Reading a nanobody interface with ribosomal protein eL31

The target is large ribosomal subunit protein eL31 from a Thermoproteota archaeon, possibly just one domain of it.

Target sequence: MSVVAKIVREFVFRIGTTVRVKYPRKKRAARTAKLIKERVKRHMKLDEAVKVIMHPELNALIWSRGAENPPRTIKVRAEYDEEEGLVKILPAH

Starting nanobody (VHH): DVQLVESGGGLVQAGGSLRVSCAASGRTFSISDMGWFRQAPGKEREFVAAIYLRYGNTYYADSVKGRFTISRDSAKNTVYLQMNSLKPEDTAVYYCAARGAGGEVVISEADAFDYWGQGTQVTVSS

Co-folded model of the target and the binder:
Amino acid sequence: MSVVAKIVREFVFRIGTTVRVKYPRKKRAARTAKLIKERVKRHMKLDEAVKVIMHPELNALIWSRGAENPPRTIKVRAEYDEEEGLVKILPAH
Amino acid sequence: DVQLVESGGGLVQAGGSLRVSCAASGRTFSISDMGWFRQAPGKEREFVAAIYLRYGNTYYADSVKGRFTISRDSAKNTVYLQMNSLKPEDTAVYYCAARGAGGEVVISEADAFDYWGQGTQVTVSS
């Protein structure tokens, strides 16, 4: 087939309270990134073996105000490539 | 709503180049992706290329990879399709398409796109 299918889905995650209640201040940004990866895989029903790649711009957004103050609401675009067994997560508009 | 207007189609000899343009107007702030589809007589509309407007990620049908380039004007709601090394089998009506954010789609499928232009004819002679 001449076109490789790429499934695109966009999410708005409101995770600020969860991160701030459950984790130490210095781990908030790292846990925000981890939670986004986990939720994307869950919502898109992806196999646990699917590799998750965070786009550099999304990492920059999460860490832009340091480890303790990640964004409370994050809009992302997930691009799943079944053939490659990976999902790329980018900032959404 | 959103309106799409294609331009730049025409007749070109095989091996030649042509650039088509699509200008978007209306409620364009809600558009996430723009792309191009084409339809030859007697065939189904097929995906050519698309671009994620926010970060410029591009997607191409295998049949046009390396020959066609989709791009955008960062200052305007306009996308371009630069078509090089044209072949007679590229002859088709080229349609501009756009989609808003949200949902779950396969980006190369026509039903992923909410807005469509009228099309512009590209004819490649041998």
């Amino acid at each position: 087939m001449s076109v490789v299918a790429k499934i695109v889905r966009e999410f708005v995650f409101r995770i600020g309270t969860t991160v701030r209640v459950k984790y130490p201040r210095k781990k908030r940004a790292a846990r925000t990134a981890k939670l986004i990866k986990e939720r994307v895989k869950r919502h898109m029903k992806l196999d646990e073996a699917v590799k998750v790649i965070m786009h550099p711009e999304l990492n920059a957004l999460i860490w832009s105000r340091g480890a303790e103050n990640p964004p409370r609401t994050i809009k992302v675009r997930a691009e799943y490539d079944e053939e490659e067994g990976l999902v790329k997560i980018l900032p959404a508009h | 709503d959103v309106q799409l207007v294609e331009s730049g189609g025409g007749l070109v000899q095989a091996g030649g180049s042509l650039r088509v343009s699509c200008a978007a107007s209306g409620r364009t702030f809600s558009i996430s992706d723009m792309g191009w589809f084409r339809q030859a007589p007697g065939k189904e509309r097929e995906f050519v290329a698309a671009i994620y407007l926010r970060y410029g990620n591009t997607y191409y049908a295998d049949s046009v990879k390396g020959r066609f380039t989709i791009s955008r004007d960062s200052a305007k709601n306009t996308v371009y399709l630069q078509m090089n090394s044209l072949k007679p089998e590229d002859t088709a009506v080229y349609y501009c398409a756009a989609r808003g954010a949200g949902g779950e789609v396969v980006i190369s499928e026509a039903d992923a796109f909410d807005y469509w232009g009228q099309g512009t004819q590209v004819t490649v002679s041998s």

All structures and outcomes here come from computer prediction, not measurement, and real binding may differ. Numbering is sequential along each chain rather than by an antibody scheme.

The nanobody's CDR3 lies along a target strand: V105 and I107 pair backbone to backbone with target V8 and K6, and R99 forms a salt bridge with target E10. From CDR1, S32 and D33 engage target R77. In CDR2, Y52 rests on target R77, Y55 on target E57 and P91, and R54 on the target's tail, while Y59 hydrogen-bonds to target R77 and E79. Each variant carries substitutions in the binder and is compared with the parent, the best design so far.

1. Problem: Hypothetically, would Y55→L + I107→V make this binder worse or better at binding? Solution: Far worse, by prediction, so the parent stays. No reliable pose emerges. Leucine removes the ring lying on target E57 and P91, and valine shortens a residue paired with target K6. Either could be responsible.

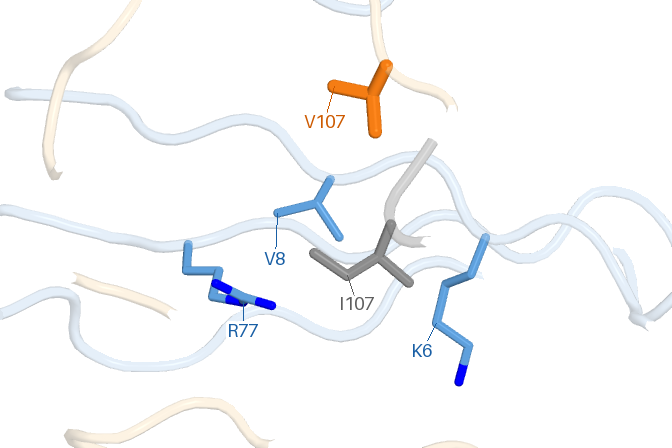
I107→V is overlaid on the parent's pose near target K6, V8 and R77, with the old side chain gray, the new one orange and target residues blue. These views use one predicted model apiece and draw its polar contacts as dashes; only those that persist from model to model count as bonds in the text.

2. Problem: State how G100→L + V105→K alters the interaction with the target. Solution: The predicted interaction is enhanced, and this variant becomes the parent. K105 keeps the backbone bond to target V8, which needs no particular side chain. L100, like the glycine, makes no lasting contact, but neighboring A101 now touches target E10. Replacing flexible glycine may steady the loop, though neither substitution is tested alone.

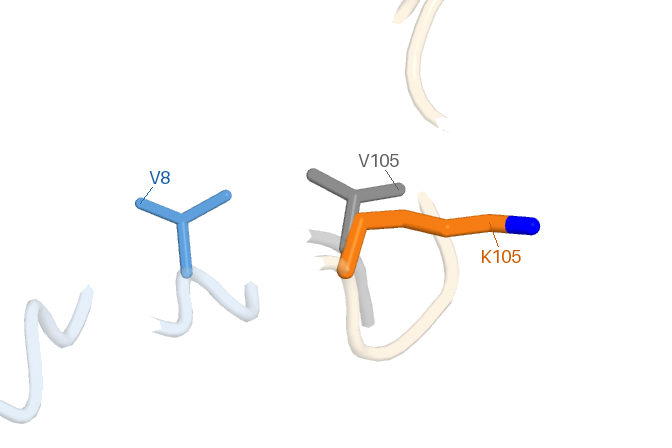
V105→K is shown beside target V8.

3. Problem: Relative to the parent, would Y52→W + Y59→N be expected to raise or lower binding? Solution: Lower it sharply, most likely, and both are dropped. The model cannot place this variant with confidence. In the parent, Y52 lies on target R77 and bonds to the target P91 backbone, while Y59 bonds to target R77 and E79. Tryptophan may crowd the site, and asparagine may fall short.

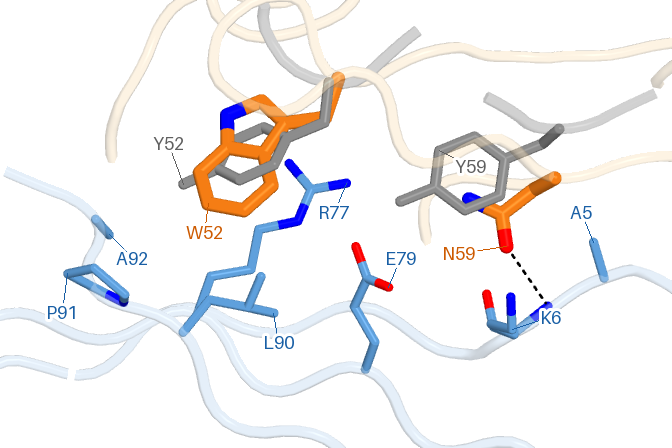
Y52→W + Y59→N is shown with target K6, R77, E79 and P91.

4. Problem: Does I31→V + Y52→L make the association less stable? Solution: Yes, it is predicted to be far less stable, and the parent stands. The pose becomes uncertain. I31 only grazes target H93, whereas leucine at 52 gives up both the ring against target R77 and the hydrogen bond to target P91. Their separate effects are unknown.

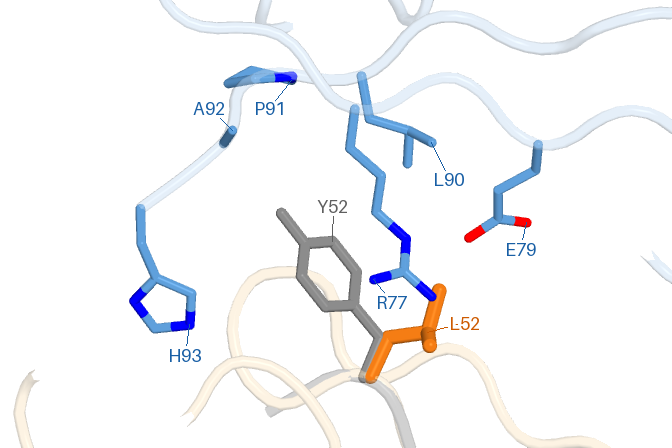
Y52→L is overlaid on the parent's pose near target R77, P91 and H93.

5. Problem: Does the Y59→T + V106→A variant bind more tightly than the parent? Solution: No, much less tightly in the model, so it is set aside. It finds no dependable pose. Threonine has a hydroxyl but probably lacks tyrosine's reach to target R77 and E79, and alanine offers less surface to target A5.

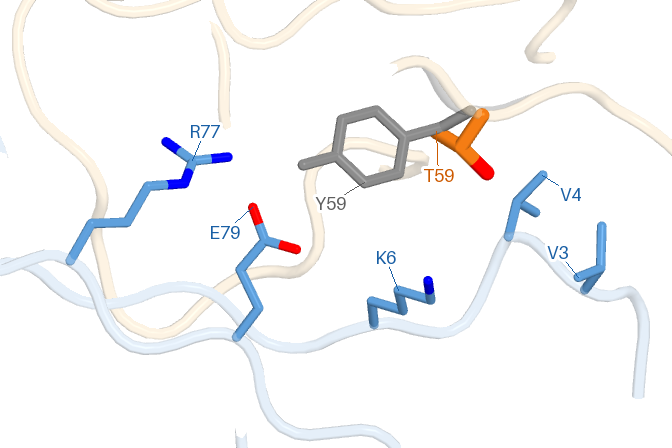
Y59→T is overlaid on the parent's pose near target K6, R77 and E79.

6. Problem: Hypothetically, would S32→T + R99→S make binding worse or better? Solution: Far worse, the prediction says, and neither is kept. T32 only brushes target E10 and R77, losing serine's hydrogen bond to the latter. S99 gives up the salt bridge with target E10. Binder A101 also leaves that glutamate, and a new bond from N57 to target E79 apparently cannot compensate.

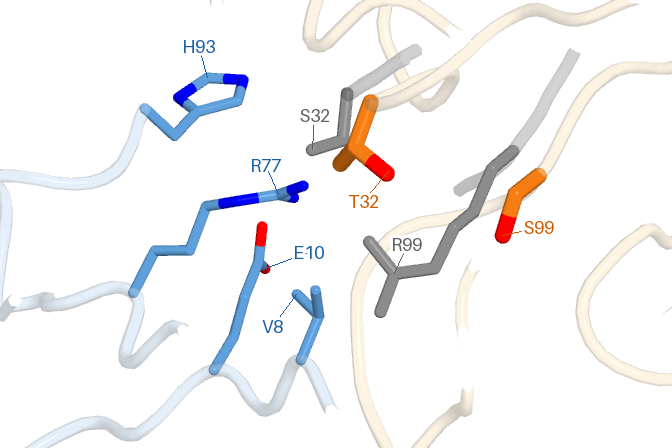
S32→T + R99→S is shown with target V8, E10 and R77.

7. Problem: State how R54→G + N57→S alters the interaction. Solution: It is enhanced in the model, making this the new parent. Arginine bonded to the target A92 backbone and lay against target H93; glycine bonds to H93 through its own backbone. S57 turns a glancing contact with target E79 into a hydrogen bond, and I107 gains packing on target K6, although Y59 loses its packing on target E79. The smaller residues may let CDR2 fit more closely.

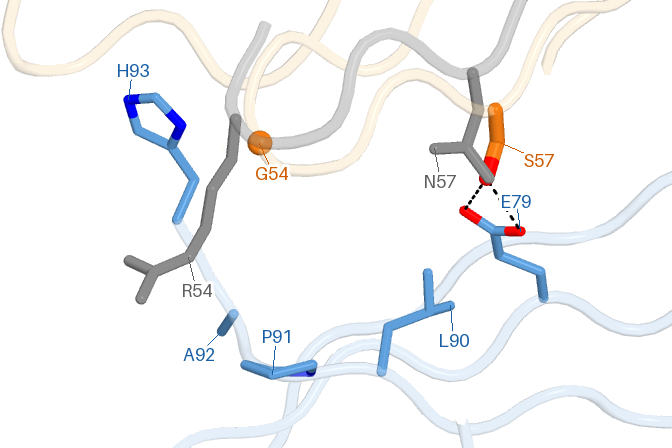
R54→G + N57→S is shown with target E79, A92 and H93.

8. Problem: Would Y55→F + A101→L be expected to raise or lower binding? Solution: Lower it, most likely, so the parent remains. F55 retains tyrosine's contacts with target H55, E57 and P91 and adds target L90, while L101 still touches target E10. The contacts do not explain the decline.

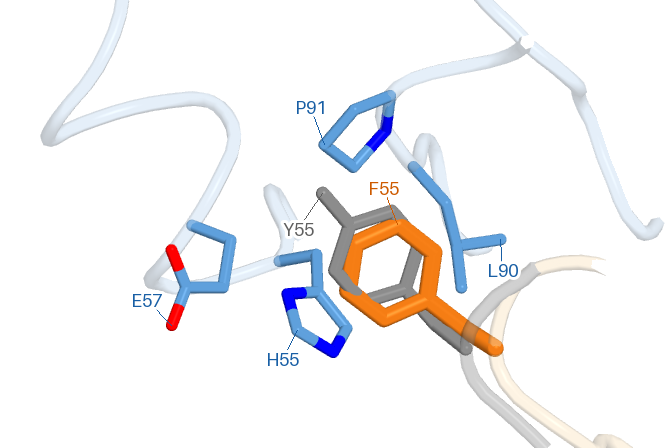
Y55→F is shown with target H55, E57, L90 and P91.

9. Problem: Does I31→N + V106→E make the association less stable? Solution: Yes, much less stable as computed, and both are discarded. No convincing pose is found. Glutamate puts a charge where valine met nonpolar target A5, a plausible mismatch, though asparagine near target H93 may also contribute.

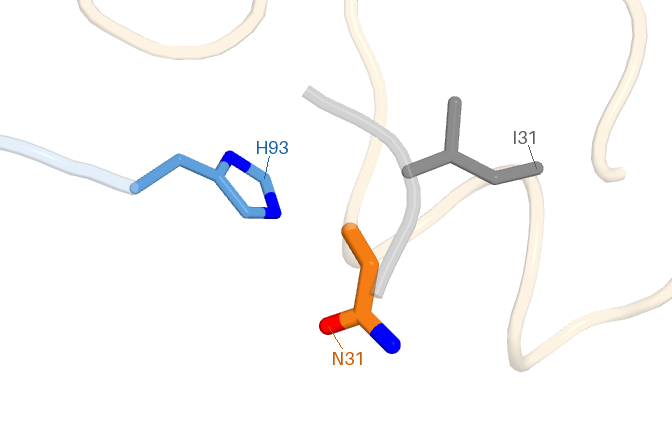
I31→N is overlaid on the parent's pose near target H93.

10. Problem: Does the Y55→Q + A101→F variant bind more tightly than the parent? Solution: No, it is predicted to bind far less tightly and is not retained. Its placement is unreliable. Glutamine lacks a ring to lay against target H55 and P91, and phenylalanine may be too bulky beside target E10.

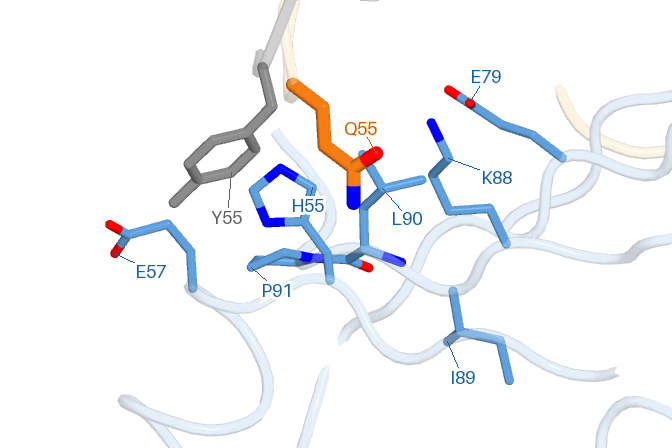
Y55→Q is overlaid on the parent's pose near target H55, E57 and P91.

11. Problem: Hypothetically, would Y52→G + L53→I make binding worse or better? Solution: Neither, as predicted binding is about the same, and the parent stays. G52 hardly reaches target R77 and loses tyrosine's bonds to the target P91 and H93 backbone. S32 and Y59 also lose their bonds to target R77. However, I53 settles on target H93, which leucine only skimmed, and S57 gains bonds to target K88 and E79. These gains may offset the losses, so Y52 is not indispensable.

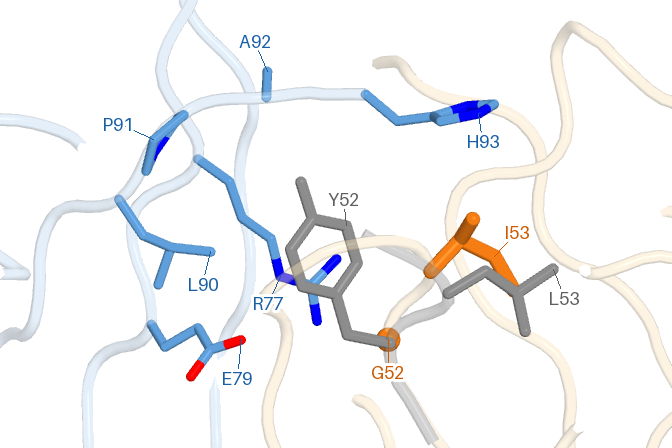
Y52→G + L53→I is shown with target R77, E79, P91 and H93.

12. Problem: State how I31→W + Y52→G alters the interaction. Solution: The modelled interaction is greatly diminished, and the parent is unchanged. No trustworthy pose remains. Since G52 is tolerated alongside I53, either the large tryptophan near target H93 is harmful or glycine needs that isoleucine to compensate.

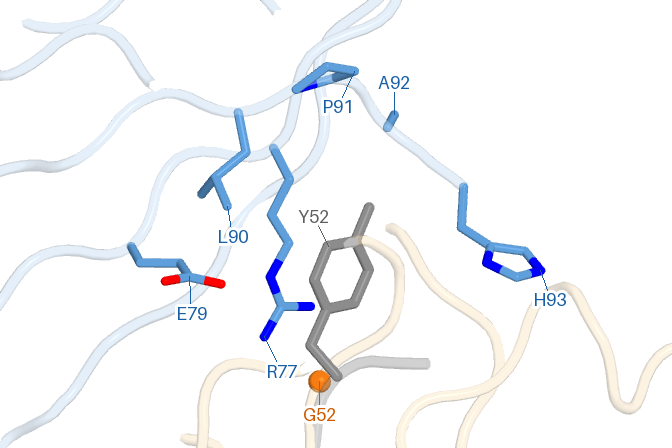
Y52→G is overlaid on the parent's pose near target R77, P91 and H93.

13. Problem: Would Y52→H + S108→Y be expected to raise or lower binding? Solution: Lower it greatly, most likely, and neither is adopted. The model settles on no clear pose. Histidine may not reproduce tyrosine's bonds to the target's tail, and Y108 adds bulk where serine scarcely meets target V3.

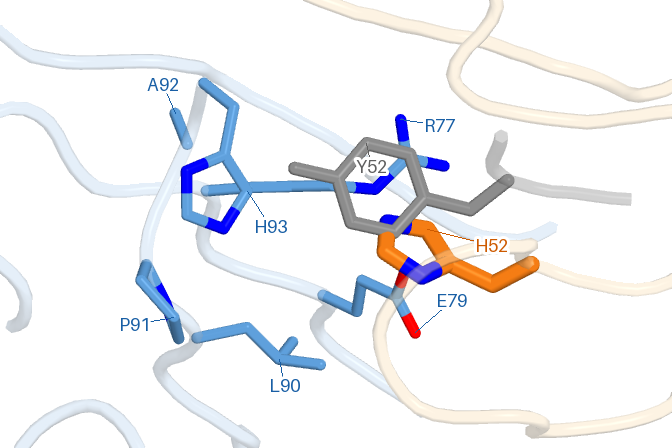
Y52→H is shown with target R77, P91 and H93.

14. Problem: Does R99→I + I107→L make the association less stable? Solution: Yes, far less stable by prediction, so the parent holds. L107 preserves the backbone bond to target K6 and the packing on target K6 and V8. I99 loses the salt bridge with target E10, and S32 releases target R77. Both losses also occur in variant 6, which suggests that R99 is an anchor.

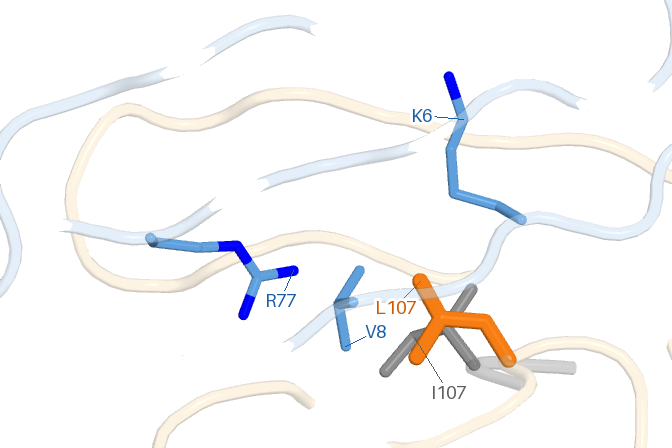
I107→L is shown with target K6, V8 and R77.

15. Problem: Does the I31→Y + G54→R variant bind more tightly than the parent? Solution: No, computed binding is much weaker, and both are dropped. Y31 makes no lasting contact. R54 regains its bond to target A92 in place of glycine's bond to target H93, while S57 loses target E79 and Y55 loses target H55. This fits a preference for a small residue at 54, though Y31 may share the blame.

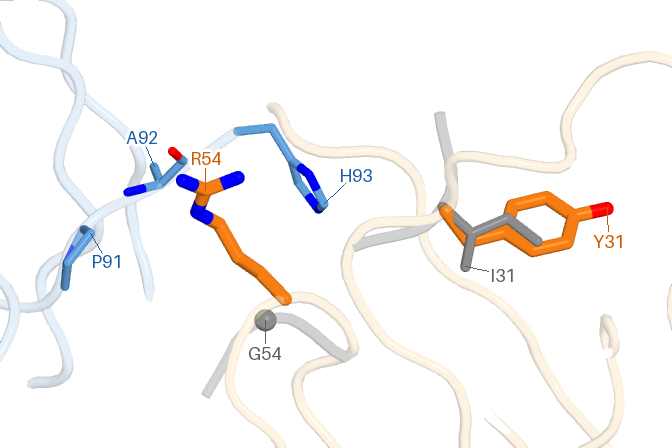
I31→Y + G54→R is shown with target P91, A92 and H93.

16. Problem: Hypothetically, would D33→P + I107→Q make binding worse or better? Solution: Far worse in the model, leaving the parent in place. The pose is unresolved. Proline removes a like charge near target E10 but also the salt bridge with target R77, and glutamine puts a polar group against nonpolar target V8.

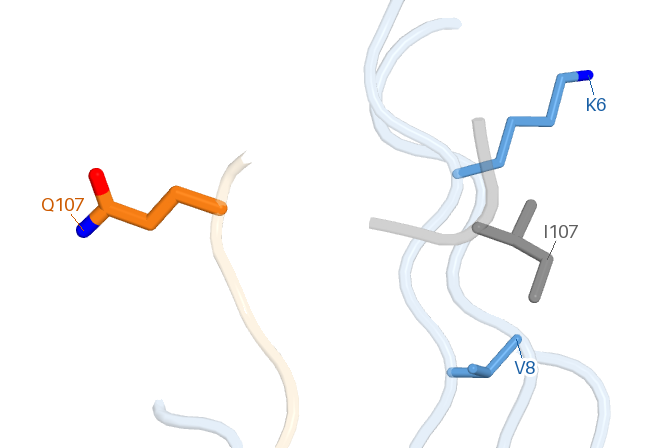
I107→Q is overlaid on the parent's pose near target K6 and V8.

17. Problem: State how S57→D + V106→F alters the interaction. Solution: It is predicted to be greatly diminished, and the variant is passed over. D57 trades the hydrogen bond to target E79 for a salt bridge with target K88. F106 spreads beyond target A5 onto K6 and I7, but binder I107 loses its packing on target K6 and V8. The ring may disturb the fit along the strand, or aspartate may repel target E79.

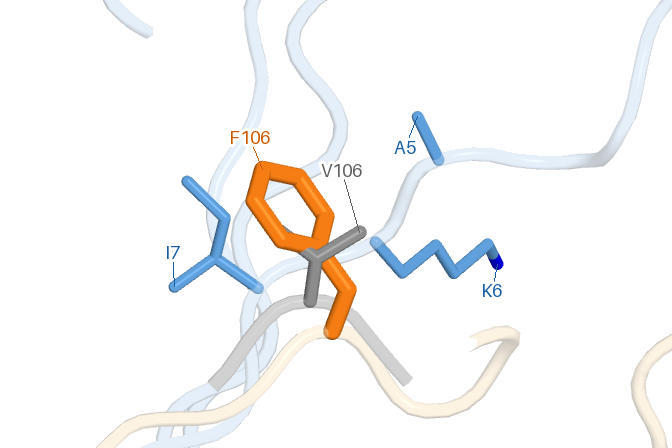
V106→F is shown with target A5, K6 and I7.

18. Problem: Would Y52→R + G102→S be expected to raise or lower binding? Solution: Lower it steeply, most likely, so neither is kept. No pose is well supported. Arginine brings a positive charge beside target R77, and serine may strain the loop where glycine's backbone bonds to target E10.

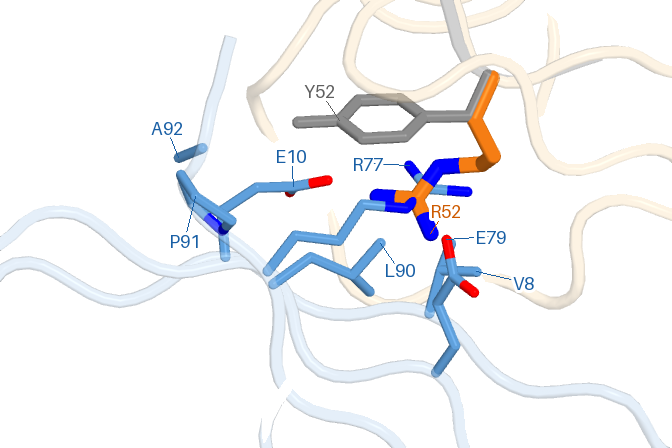
Y52→R is overlaid on the parent's pose near target E10, R77 and P91.

The best design is variant 7, which carries R54→G + N57→S + G100→L + V105→K. It is predicted to bind far better than the starting nanobody, with moderate confidence in the interface.

Final sequence: DVQLVESGGGLVQAGGSLRVSCAASGRTFSISDMGWFRQAPGKEREFVAAIYLGYGSTYYADSVKGRFTISRDSAKNTVYLQMNSLKPEDTAVYYCAARLAGGEKVISEADAFDYWGQGTQVTVSS

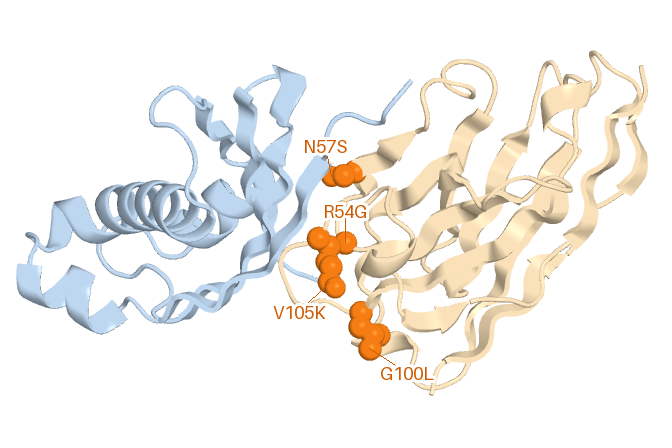
The final complex shows the target in pale blue and the binder in pale orange, with side chains that differ from the start as orange spheres.

What does this target want from a binder? Because substitutions come in pairs, individual preferences are inferred. The predictions favor a CDR3 paired with the target strand at K6 and V8 through binder positions 107 and 105, with modest nonpolar side chains at 106 and 107. Lysine is accommodated at 105. Charges are best matched: binder R99 to target E10, E104 to target R9, and D33 to target R77, supported by a hydrogen bond from S32.

In CDR2, the predictions favor tyrosine at 55 against target H55, E57 and P91, and at 59 reaching target R77 and E79. Small residues suit 54 and 57, with glycine beside target H93 and serine bonding to target E79. Tyrosine suits 52, although glycine paired with I53 does about as well. The predictions argue against removing the charge at 99, shortening Y59, placing charged or polar side chains at 106 or 107, and adding bulk at 31, 101, 106 or 108.